# Designing a minibinder against NusB

The target is the transcription antitermination protein NusB from Deferribacterales.

Target sequence: MADKSGRTKAREYAFQMMYRYSMTGEAPTQIPLTFWQPLGIIETDVKEFAESLFRGAASKAADSDAMIVKFLKNGWTFDRMGEIEKNIMRVAMFELLDGKSPYFAILDDFVTLTKKFGDETAAGLVNGILDNVRKTYSLSAGENE

Starting binder sequence: MSEAEIILEILKEFLEKLIDILEEYAEENPEDLEIKVDENTTILQIIAAALGYGLFILYYIKKNGLSKEKEKEIEELLERIKEIAKKYNR

Structure prediction before any mutation:
Amino acid sequence: MADKSGRTKAREYAFQMMYRYSMTGEAPTQIPLTFWQPLGIIETDVKEFAESLFRGAASKAADSDAMIVKFLKNGWTFDRMGEIEKNIMRVAMFELLDGKSPYFAILDDFVTLTKKFGDETAAGLVNGILDNVRKTYSLSAGENE
Amino acid sequence: MSEAEIILEILKEFLEKLIDILEEYAEENPEDLEIKVDENTTILQIIAAALGYGLFILYYIKKNGLSKEKEKEIEELLERIKEIAKKYNR
């Protein structure tokens, strides 16, 4: 498993692959074959984690979109979200619901990604949706159990 | 004009020219994402590189505190790339 810095990078790569998937319609199995080539040397565990997140997010994209819509309220619509924010949310939602990473790491990294690539005003929306999902499903709350 | 703004305009102009080329190529060669530009590069891979380049420019704008209007300009360029990809996606 990648260390903390490597997991943060892997989440960004997973978002980039997911964004490419969303924008081009390429088969998810084909994207990693050419995605890494221009990026040079990347640690194997970073690549493996990134590809795992990407494949899961792509596989569960419809479920993730439904979850996003379920937690959208008060004047927001899914169709008004930008493509960058949608694909950040798709990767974040998959990882959050997958339950293998602590929720605070997921929220921190994907909110940071929203600020890095997306609309800064959407970072609050991203944080709010993800935080409400993790509260509703008690994800990674086992630290006190 | 700040140095960051000058650099942004250079980066944006390159992306715009790349998109212009991709749009023209798509008009001449519809329906085939596997058309090779050279031995190992397909038109789809160039489209993907343009997407990554656009994401880098968005990061550059935010890192240097440039305006949201510049961000919207880049997002519009990314939408043009999506429309190119739609022409090839059956």
């Amino acid at each position: 498993m990648a260390d903390k810095s490597g997991r943060t990078k892997a989440r960004e790569y997973a978002f980039q692959m997911m964004y490419r998937y969303s924008m081009t319609g390429e088969a998810p199995t084909q994207i990693p074959l050419t995605f890494w080539q221009p990026l040079g040397i990347i640690e194997t565990d970073v690549k493996e984690f990134a590809e795992s997140l990407f494949r899961g997010a792509a596989s569960k994209a419809a479920d993730s979109d439904a979850m996003i819509v379920k937690f959208l309220k008060n004047g927001w619509t899914f169709d008004r979200m930008g493509e960058i924010e949608k694909n950040i949310m798709r990767v974040a939602m998959f990882e959050l619901l997958d339950g293998k990473s602590p929720y605070f790491a997921i929220l921190d990294d994907f909110v940071t990604l929203t600020k890095k690539f997306g609309d800064e005003t959407a970072a609050g929306l991203v944080n709010g949706i993800l935080d409400n999902v993790r509260k509703t499903y008690s994800l990674s709350a086992g630290e006190n159990e | 004009m700040s140095e960051a703004e000058i650099i942004l305009e250079i980066l944006k102009e390159f992306l715009e020219k790349l998109i212009d080329i991709l749009e023209e190529y798509a008009e001449e060669n519809p329906e085939d994402l596997e058309i090779k530009v050279d031995e190992n590069t397909t038109i789809l891979q160039i489209i993907a590189a343009a997407l990554g380049y656009g994401l880098f420019i968005l990061y550059y704008i935010k890192k240097n505190g440039l305006s949201k209007e510049k961000e919207k300009e880049i997002e519009e360029l990314l939408e043009r790339i999506k429309e190119i990809a739609k022409k090839y996606n059956r």

All structures and binding effects described here are computed, and none is measured.

## Design 1

How does Ala85→Val, in the binder's third helix, compare with the starting design?

It is a better predicted binder and becomes the incumbent, the design on which further mutations are made. Alanine and valine both rest against the target's Thr24. Valine's extra methyl groups probably fill the space beside that threonine more completely.

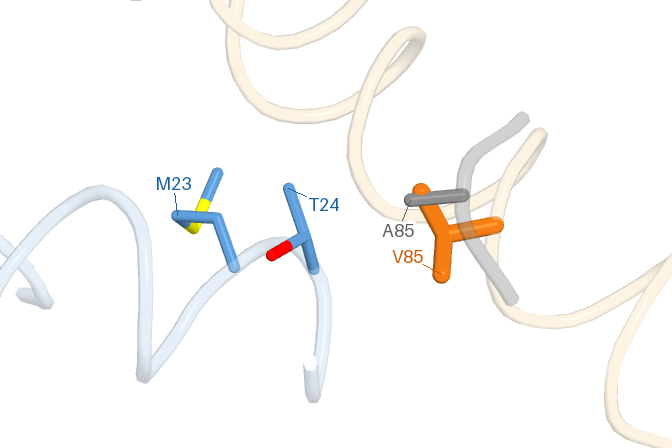
Ala85→Val beside the target's Met23 and Thr24, with the old side chain in gray, the new one in orange and target residues in blue. Only one of the repeated predictions is pictured each time, with dashes for its possible hydrogen bonds; the description keeps to bonds found in a majority of the models.

## Design 2

What does Lys82→Ile do in the same helix?

The predicted effect is strongly negative, so the incumbent stays. Lysine lies against the target's Met23 and forms a salt bridge with its Glu83. Isoleucine keeps only the methionine contact, and the binder's Val85 also loses Thr24. Either loss could matter, and the branched side chain may seat this helix less well.

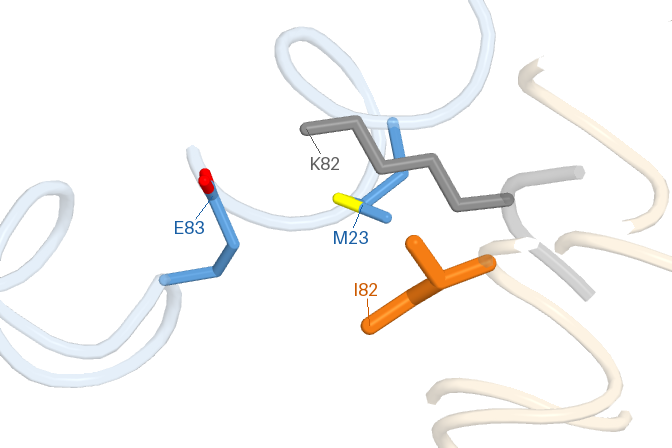
Lys82→Ile with the target's Met23 and Glu83.

## Design 3

How does the binder fare with Leu55→Val and Tyr59→Lys in its second helix, plus Lys82→Arg?

It is predicted to bind far worse and is set aside. In the incumbent, Leu55 nestles among the target's Phe15, Tyr19, Ile84 and Phe117, and Tyr59 lies against Lys116 and Phe117. The mutant adopts a different pose in which neither replacement holds a lasting contact, and Arg82 only grazes the target's Lys116. Shortening the leucine is a plausible cause, but the mutations cannot be judged separately.

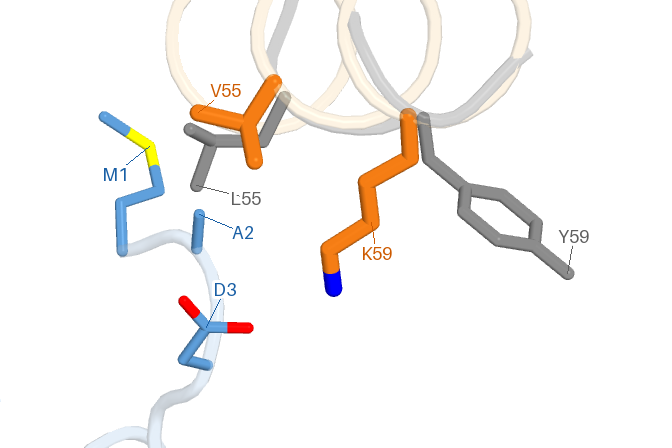
Leu55→Val and Tyr59→Lys, with the incumbent overlaid on the mutant's pose and the target's Met1, Ala2 and Asp3 drawn.

## Design 4

What follows from Leu44→Met and Leu58→Met in the second helix, together with Val85→Ile?

The predicted effect is neutral, and the incumbent is retained. Met44 meets the target's Thr24 and Glu26 as leucine does, and Ile85 still sits on Thr24. Met58 brushes the target's Lys116 and Phe117 but gives up a faint contact with Ile84. These swaps between similar hydrophobic side chains appear to be tolerated as a set.

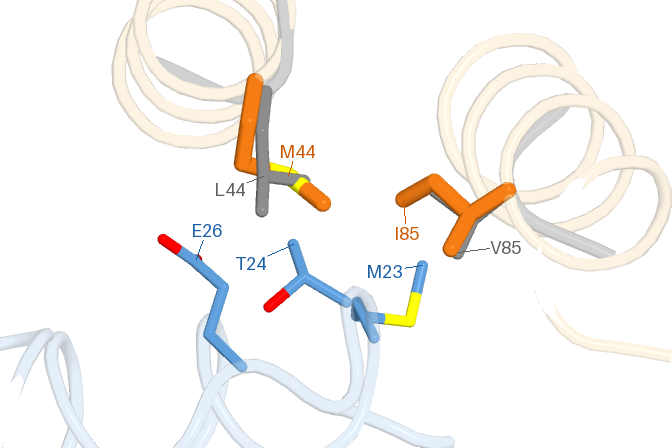
Leu44→Met and Val85→Ile with the target's Met23, Thr24 and Glu26.

## Design 5

What happens with Leu55→Ala alone?

This is a much poorer predicted binder, and the mutation is dropped. No reliable pose emerges. Alanine is probably too short to fill the hydrophobic patch that leucine occupies among the target's Phe15, Tyr19, Ile84 and Phe117. That marks Leu55 as a likely anchor and fits the result with valine in design 3.

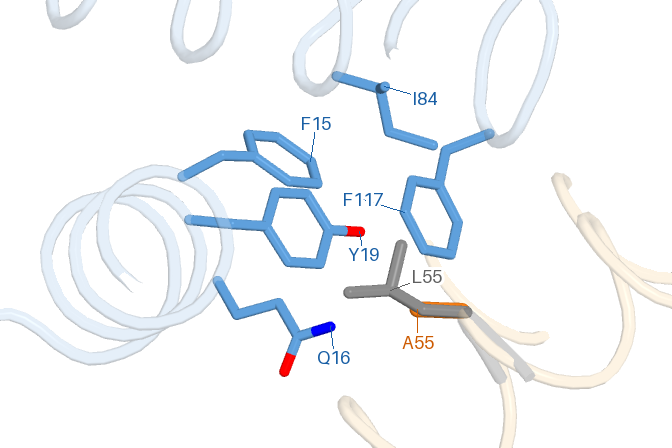
Leu55→Ala overlaid on the incumbent's pose, with the target's Phe15, Gln16, Tyr19, Ile84 and Phe117.

## Design 6

How does Asn89→His, in the loop at the binder's C-terminus, affect the prediction?

The design is predicted to bind worse, so Asn89 stays. Both side chains only skim the target's Thr24, and the contacts do not explain the difference.

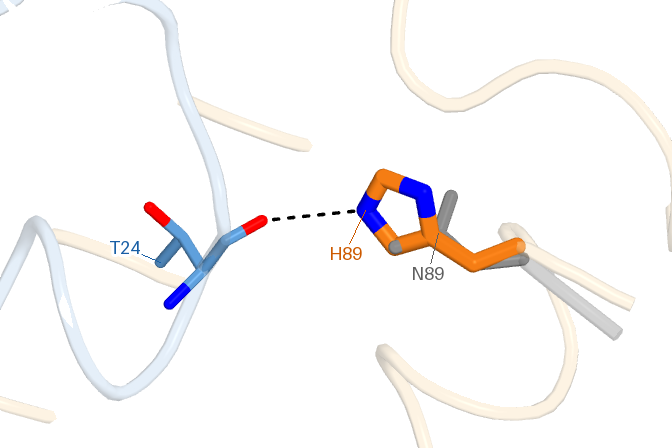
Asn89→His near the target's Thr24.

## Design 7

What comes of combining Ile47→Leu and Leu58→Phe in the second helix with Val85→Tyr?

The result is a far poorer predicted binder and is discarded. Tyr85 still meets the target's Thr24, but the pose shifts. Position 47 loses its light touch on Thr24, and position 58 leaves the target's Ile84, Lys116 and Phe117 to graze Tyr19.

Elsewhere, the binder's Leu44 loses Thr24 and Glu26, and its Ala48 loses Arg20. The binder's Leu51, Phe56 and Lys62 gain contacts with Thr24, Phe117 and the Lys115 backbone, respectively. The added aromatic bulk may force this rearrangement, though no one mutation can be blamed.

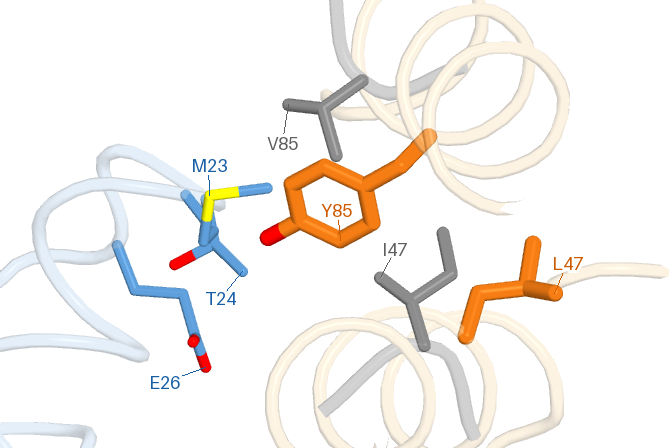
Val85→Tyr and Ile47→Leu with the target's Met23, Thr24 and Glu26.

## Design 8

What is the effect of Val85→Asn?

The predicted effect is negative, and valine remains. Asparagine keeps the contact with the target's Thr24 and adds a hydrogen bond to the backbone of Met23. That bond may not repay the cost of stripping water from a polar amide, which suggests that the site prefers compact hydrophobic packing.

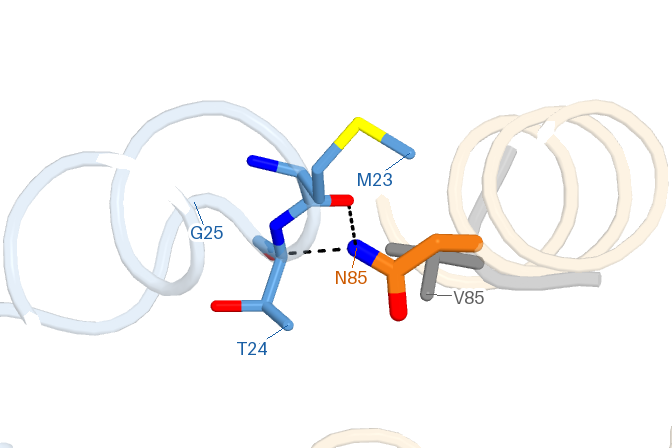
Val85→Asn with the target's Met23, Thr24 and Gly25.

## Design 9

How does Gly52→Val, in the second helix, compare with the incumbent?

It is predicted to bind better and takes over as the incumbent. Glycine has no persistent target contact, whereas valine lightly touches the target's Gln16. The binder's Phe56 also comes to rest on the target's Phe117. Valine may fill a gap or stiffen the helix, and its small direct contact is probably only part of the explanation.

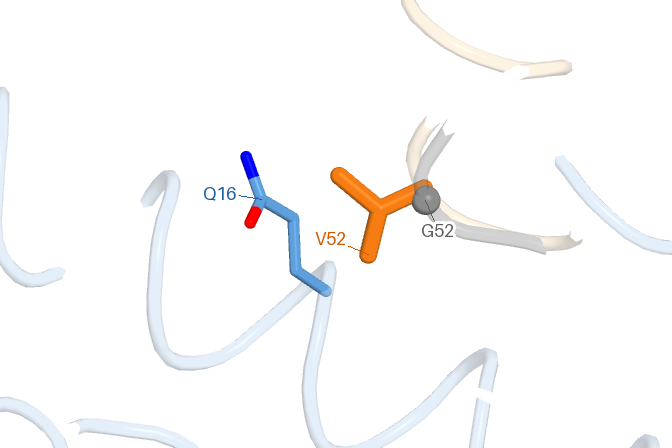
Gly52→Val beside the target's Gln16.

## Design 10

What does Ala49→Gln do, about one turn earlier in that helix?

It gives a poorer predicted binder and is not adopted. Alanine has no stable partner, while glutamine hydrogen-bonds to the target's Arg20 and lies against Phe35. The pose shifts, however, and the binder's Asp38, Asn40 and Thr41 engage the target's Gln37, Leu33 and Thr34. Meanwhile the binder's Leu44 loses Glu26, and its Leu51 loses Tyr19 and Met23. The new contacts seem to cost more valuable packing.

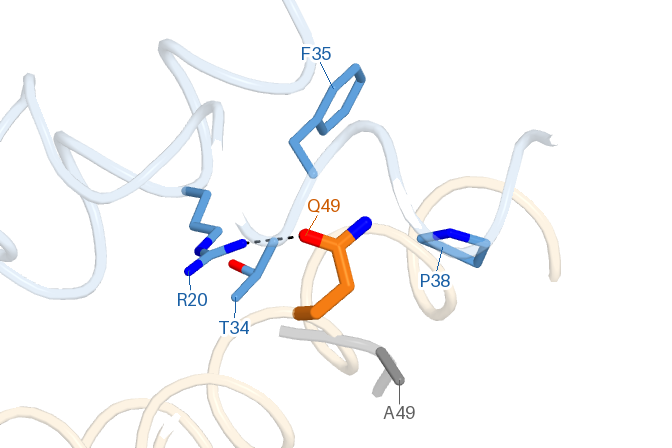
Ala49→Gln with the target's Arg20, Thr34, Phe35 and Pro38.

## Design 11

What about Leu58→Lys on its own?

Predicted binding is essentially unchanged, so the incumbent stands. Leucine only brushes the target's Ile84, Lys116 and Phe117. Lysine lies along Ile84 and hydrogen-bonds to the Phe117 backbone. The binder's Gln45 gains a hydrogen bond to the target's Gln37, and its Lys62 trades packing on Gly118 for Lys115. The added contacts bring no clear net gain.

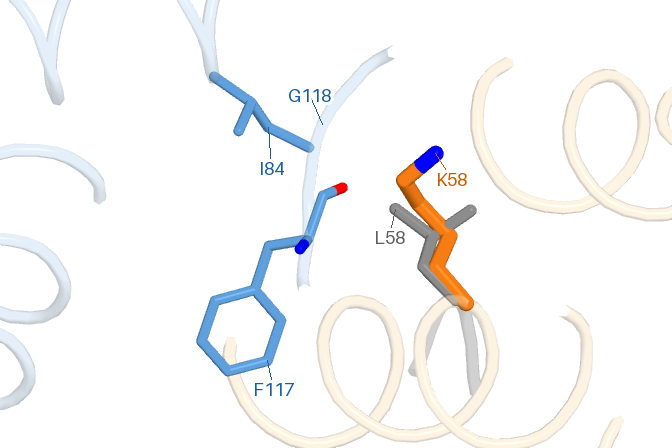
Leu58→Lys with the target's Ile84, Phe117 and Gly118.

## Design 12

How do Ala48→Glu, Tyr59→Trp and Lys62→Glu, all in the second helix, perform together?

The predicted effect is strongly negative, and none is kept. In the incumbent, Ala48 sits against the target's Arg20, and Tyr59 against Lys116 and Phe117. The binder's Lys62 runs along Lys116, Phe117 and Gly118, hydrogen-bonding to the Gly118 backbone. The mutant has no dependable pose to compare. Crowding at 48 or 59 and charge reversal at 62 are all possible causes.

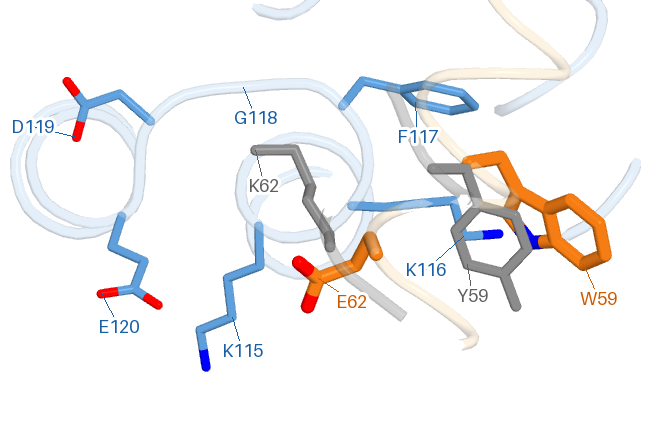
Lys62→Glu and Tyr59→Trp with the target's Lys115 through Glu120.

## Design 13

What results from Ala48→Gly, Ala49→Gln and Tyr59→Lys?

This is a better predicted binder, and all three mutations enter the incumbent. Gly48 only skims the target's Arg20, Thr24 and Glu26, while Gln49 settles against Thr34. Lys59 keeps tyrosine's contact with the target's Phe117 and adds a salt bridge to Glu12, although it lies near the like-charged Lys116.

The binder's Val52 now packs against Arg20 and Phe35, and its Leu55 reaches Gln16. Its Phe56 loses Phe117, and its Lys68 loses a salt bridge to Asp119. Gln49 and Lys59 each appear in an earlier, poorer predicted binder, so context evidently matters. Glycine may let the helix sit closer, but its contribution is not isolated.

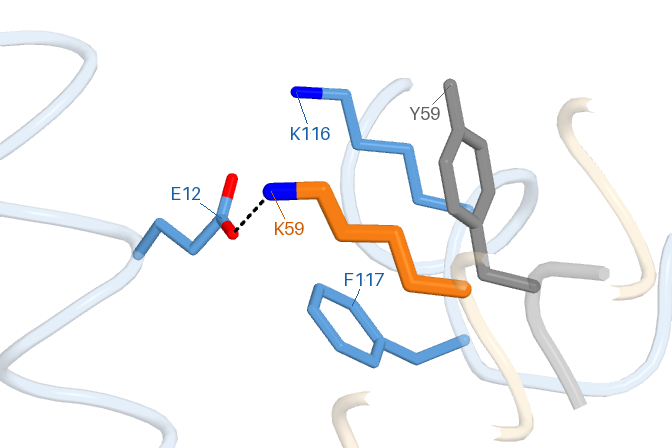
Tyr59→Lys with the target's Glu12, Lys116 and Phe117.

## Design 14

How does the binder respond to Lys62→Gln alone?

It is predicted to bind much worse, so Lys62 stays. The mutant yields no trustworthy pose. Lysine's long chain lies over the target's Lys116, Phe117 and Gly118 where a helix ends, and it hydrogen-bonds to the Gly118 backbone. A positive charge suits the exposed carbonyls at a helix's C-terminal end, and glutamine probably lacks both the charge and the reach.

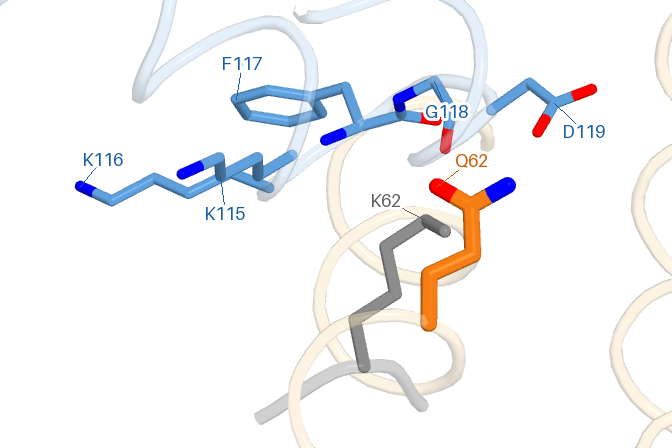
Lys62→Gln overlaid on the incumbent's pose, with the target's Lys115 through Asp119.

## Design 15

What is the outcome of Leu58→Gln with Leu78→Phe and Val85→Ala in the third helix?

The predicted effect is negative, and the incumbent holds. Phe78 packs against the target's Tyr19, which leucine only grazes, but Gln58 loses the faint contact with Ile84. Ala85 merely brushes the target's Met23 and Thr24. The binder's Lys82 loses its salt bridge to Glu83, and its Lys59 moves away from Lys116. Undoing the mutation from design 1 probably contributes, though the others may too.

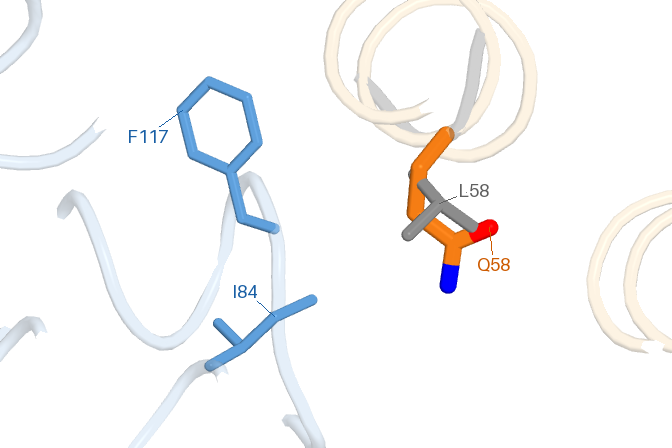
Leu58→Gln with the target's Ile84 and Phe117.

## Design 16

How does Gln45→Ser in the second helix fare alongside Leu58→Lys and Lys82→His?

The design is predicted to bind better and becomes the incumbent. Ser45, like glutamine, stays at the fringe near the target's Arg20, Glu26 and Thr34. Lys58 again lies along Ile84 and hydrogen-bonds to the Phe117 backbone. His82 keeps the target's Met23, and the binder's Asn40 gains Leu33.

Lys58 is neutral by itself in design 11, so it cannot simply take the credit. Histidine makes no salt bridge with the target's Glu83, which suggests that this bridge is dispensable here and may not be the whole explanation for design 2.

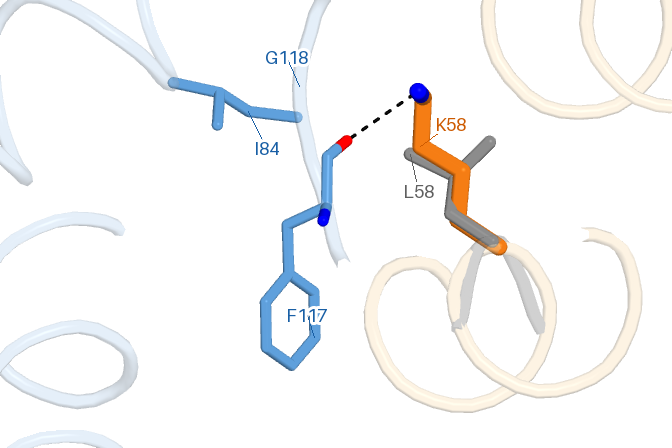
Leu58→Lys with the target's Ile84, Phe117 and Gly118.

## Design 17

What does Gln49→Glu do?

It leaves predicted binding about the same, and glutamine is retained. In the incumbent, Gln49 hydrogen-bonds to the target's Arg20 and the Thr34 backbone while resting on Thr34. Glutamate forms a salt bridge with Arg20 and hydrogen-bonds to Thr34 and the Phe35 backbone. The cost of desolvating a charge may cancel what the salt bridge offers.

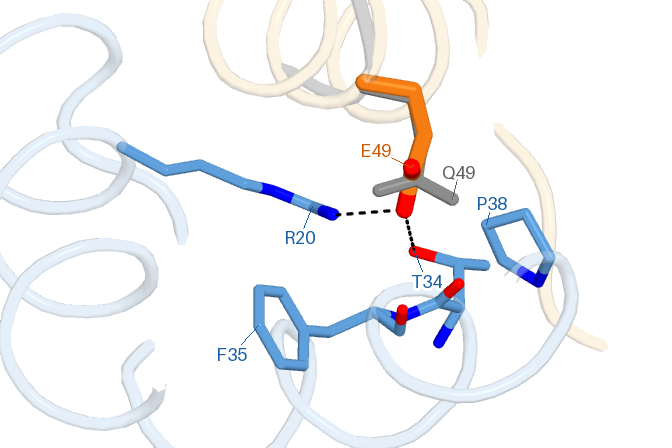
Gln49→Glu with the target's Arg20, Thr34, Phe35 and Pro38.

## Design 18

How does Gly48→Tyr compare?

It is a far poorer predicted binder, so glycine stays. Tyrosine packs against the target's Arg20, which glycine only skims, but the binder's Val52 loses that same arginine. The binder's Lys59 gives up its salt bridge to Glu12 and lies against Lys116. The ring probably acts as a wedge where the helix needs to approach closely.

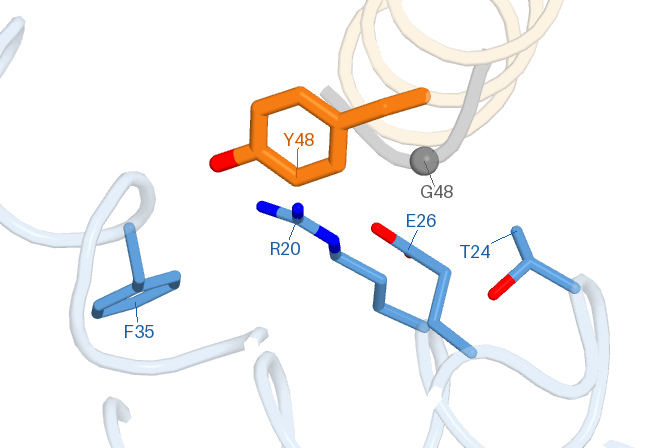
Gly48→Tyr with the target's Arg20, Thr24, Glu26 and Phe35.

## Design 19

What happens with Leu44→Gln, Gln49→Ser and Lys62→Asp?

The design is predicted to bind far worse, and the incumbent remains. Gln44 keeps the target's Glu26 but loses Thr24. Ser49 loses glutamine's hydrogen bonds and only grazes Arg20. Asp62 still meets the target's Lys116, but no longer reaches Phe117 or the Gly118 backbone. Given design 14, losing lysine is a likely cause, although all three positions give up contacts.

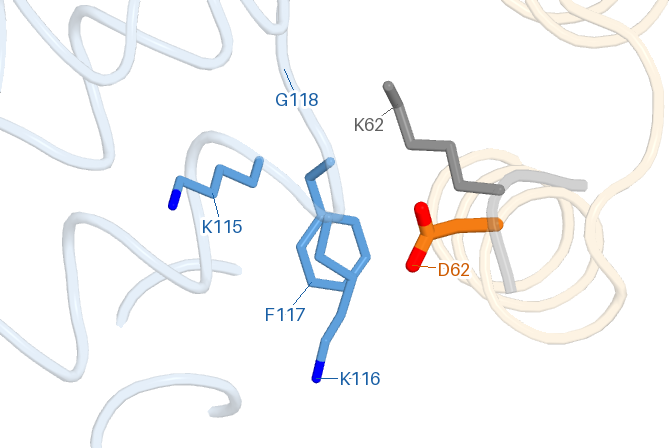
Lys62→Asp with the target's Lys115, Lys116, Phe117 and Gly118.

## The final design and what NusB favors

Design 16 is the best overall. It is a far better predicted binder than the starting design, with a confidently modelled interface. It carries Gln45→Ser, Ala48→Gly, Ala49→Gln, Gly52→Val, Leu58→Lys, Tyr59→Lys, Lys82→His and Ala85→Val.

Final binder sequence: MSEAEIILEILKEFLEKLIDILEEYAEENPEDLEIKVDENTTILSIIGQALVYGLFIKKYIKKNGLSKEKEKEIEELLERIHEIVKKYNR

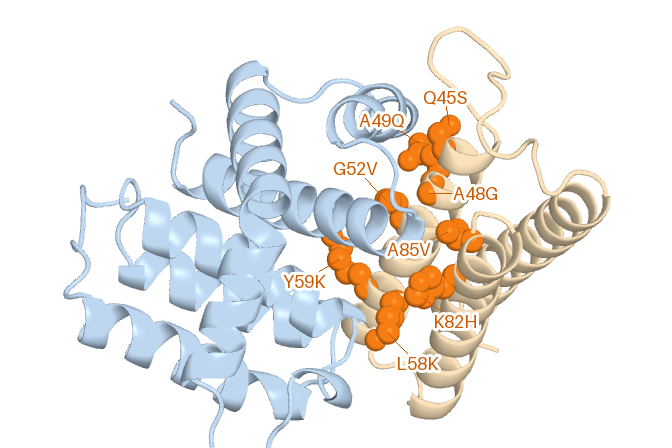
The whole final complex, with the target in pale blue, the binder in pale orange and side chains that differ from the start as orange spheres.

The predictions favor a hydrophobic center on the binder's second helix. Leu55 fills the patch around the target's Phe15, Tyr19, Ile84 and Phe117, flanked by Leu51 on Tyr19 and Met23 and by Val52 on Arg20 and Phe35. Toward the helix's end they favor the binder's Lys62, which reaches the target's Gly118 backbone. Lysines at 58 and 59 also fit, meeting the Phe117 backbone and Glu12, though neither shows a benefit alone.

Near the target's Arg20, the predictions favor a tiny residue at binder position 48, with glutamine or glutamate at 49 once 48 is glycine. Around the target's Met23 and Thr24, they favor leucine or perhaps methionine at 44, histidine or lysine at 82, and valine or perhaps isoleucine at 85.

They disfavor shortening Leu55, replacing Lys62, bulk at 48, isoleucine at 82 and asparagine at 85. An added hydrogen bond or salt bridge is no guarantee of better predicted binding, especially when it displaces existing packing.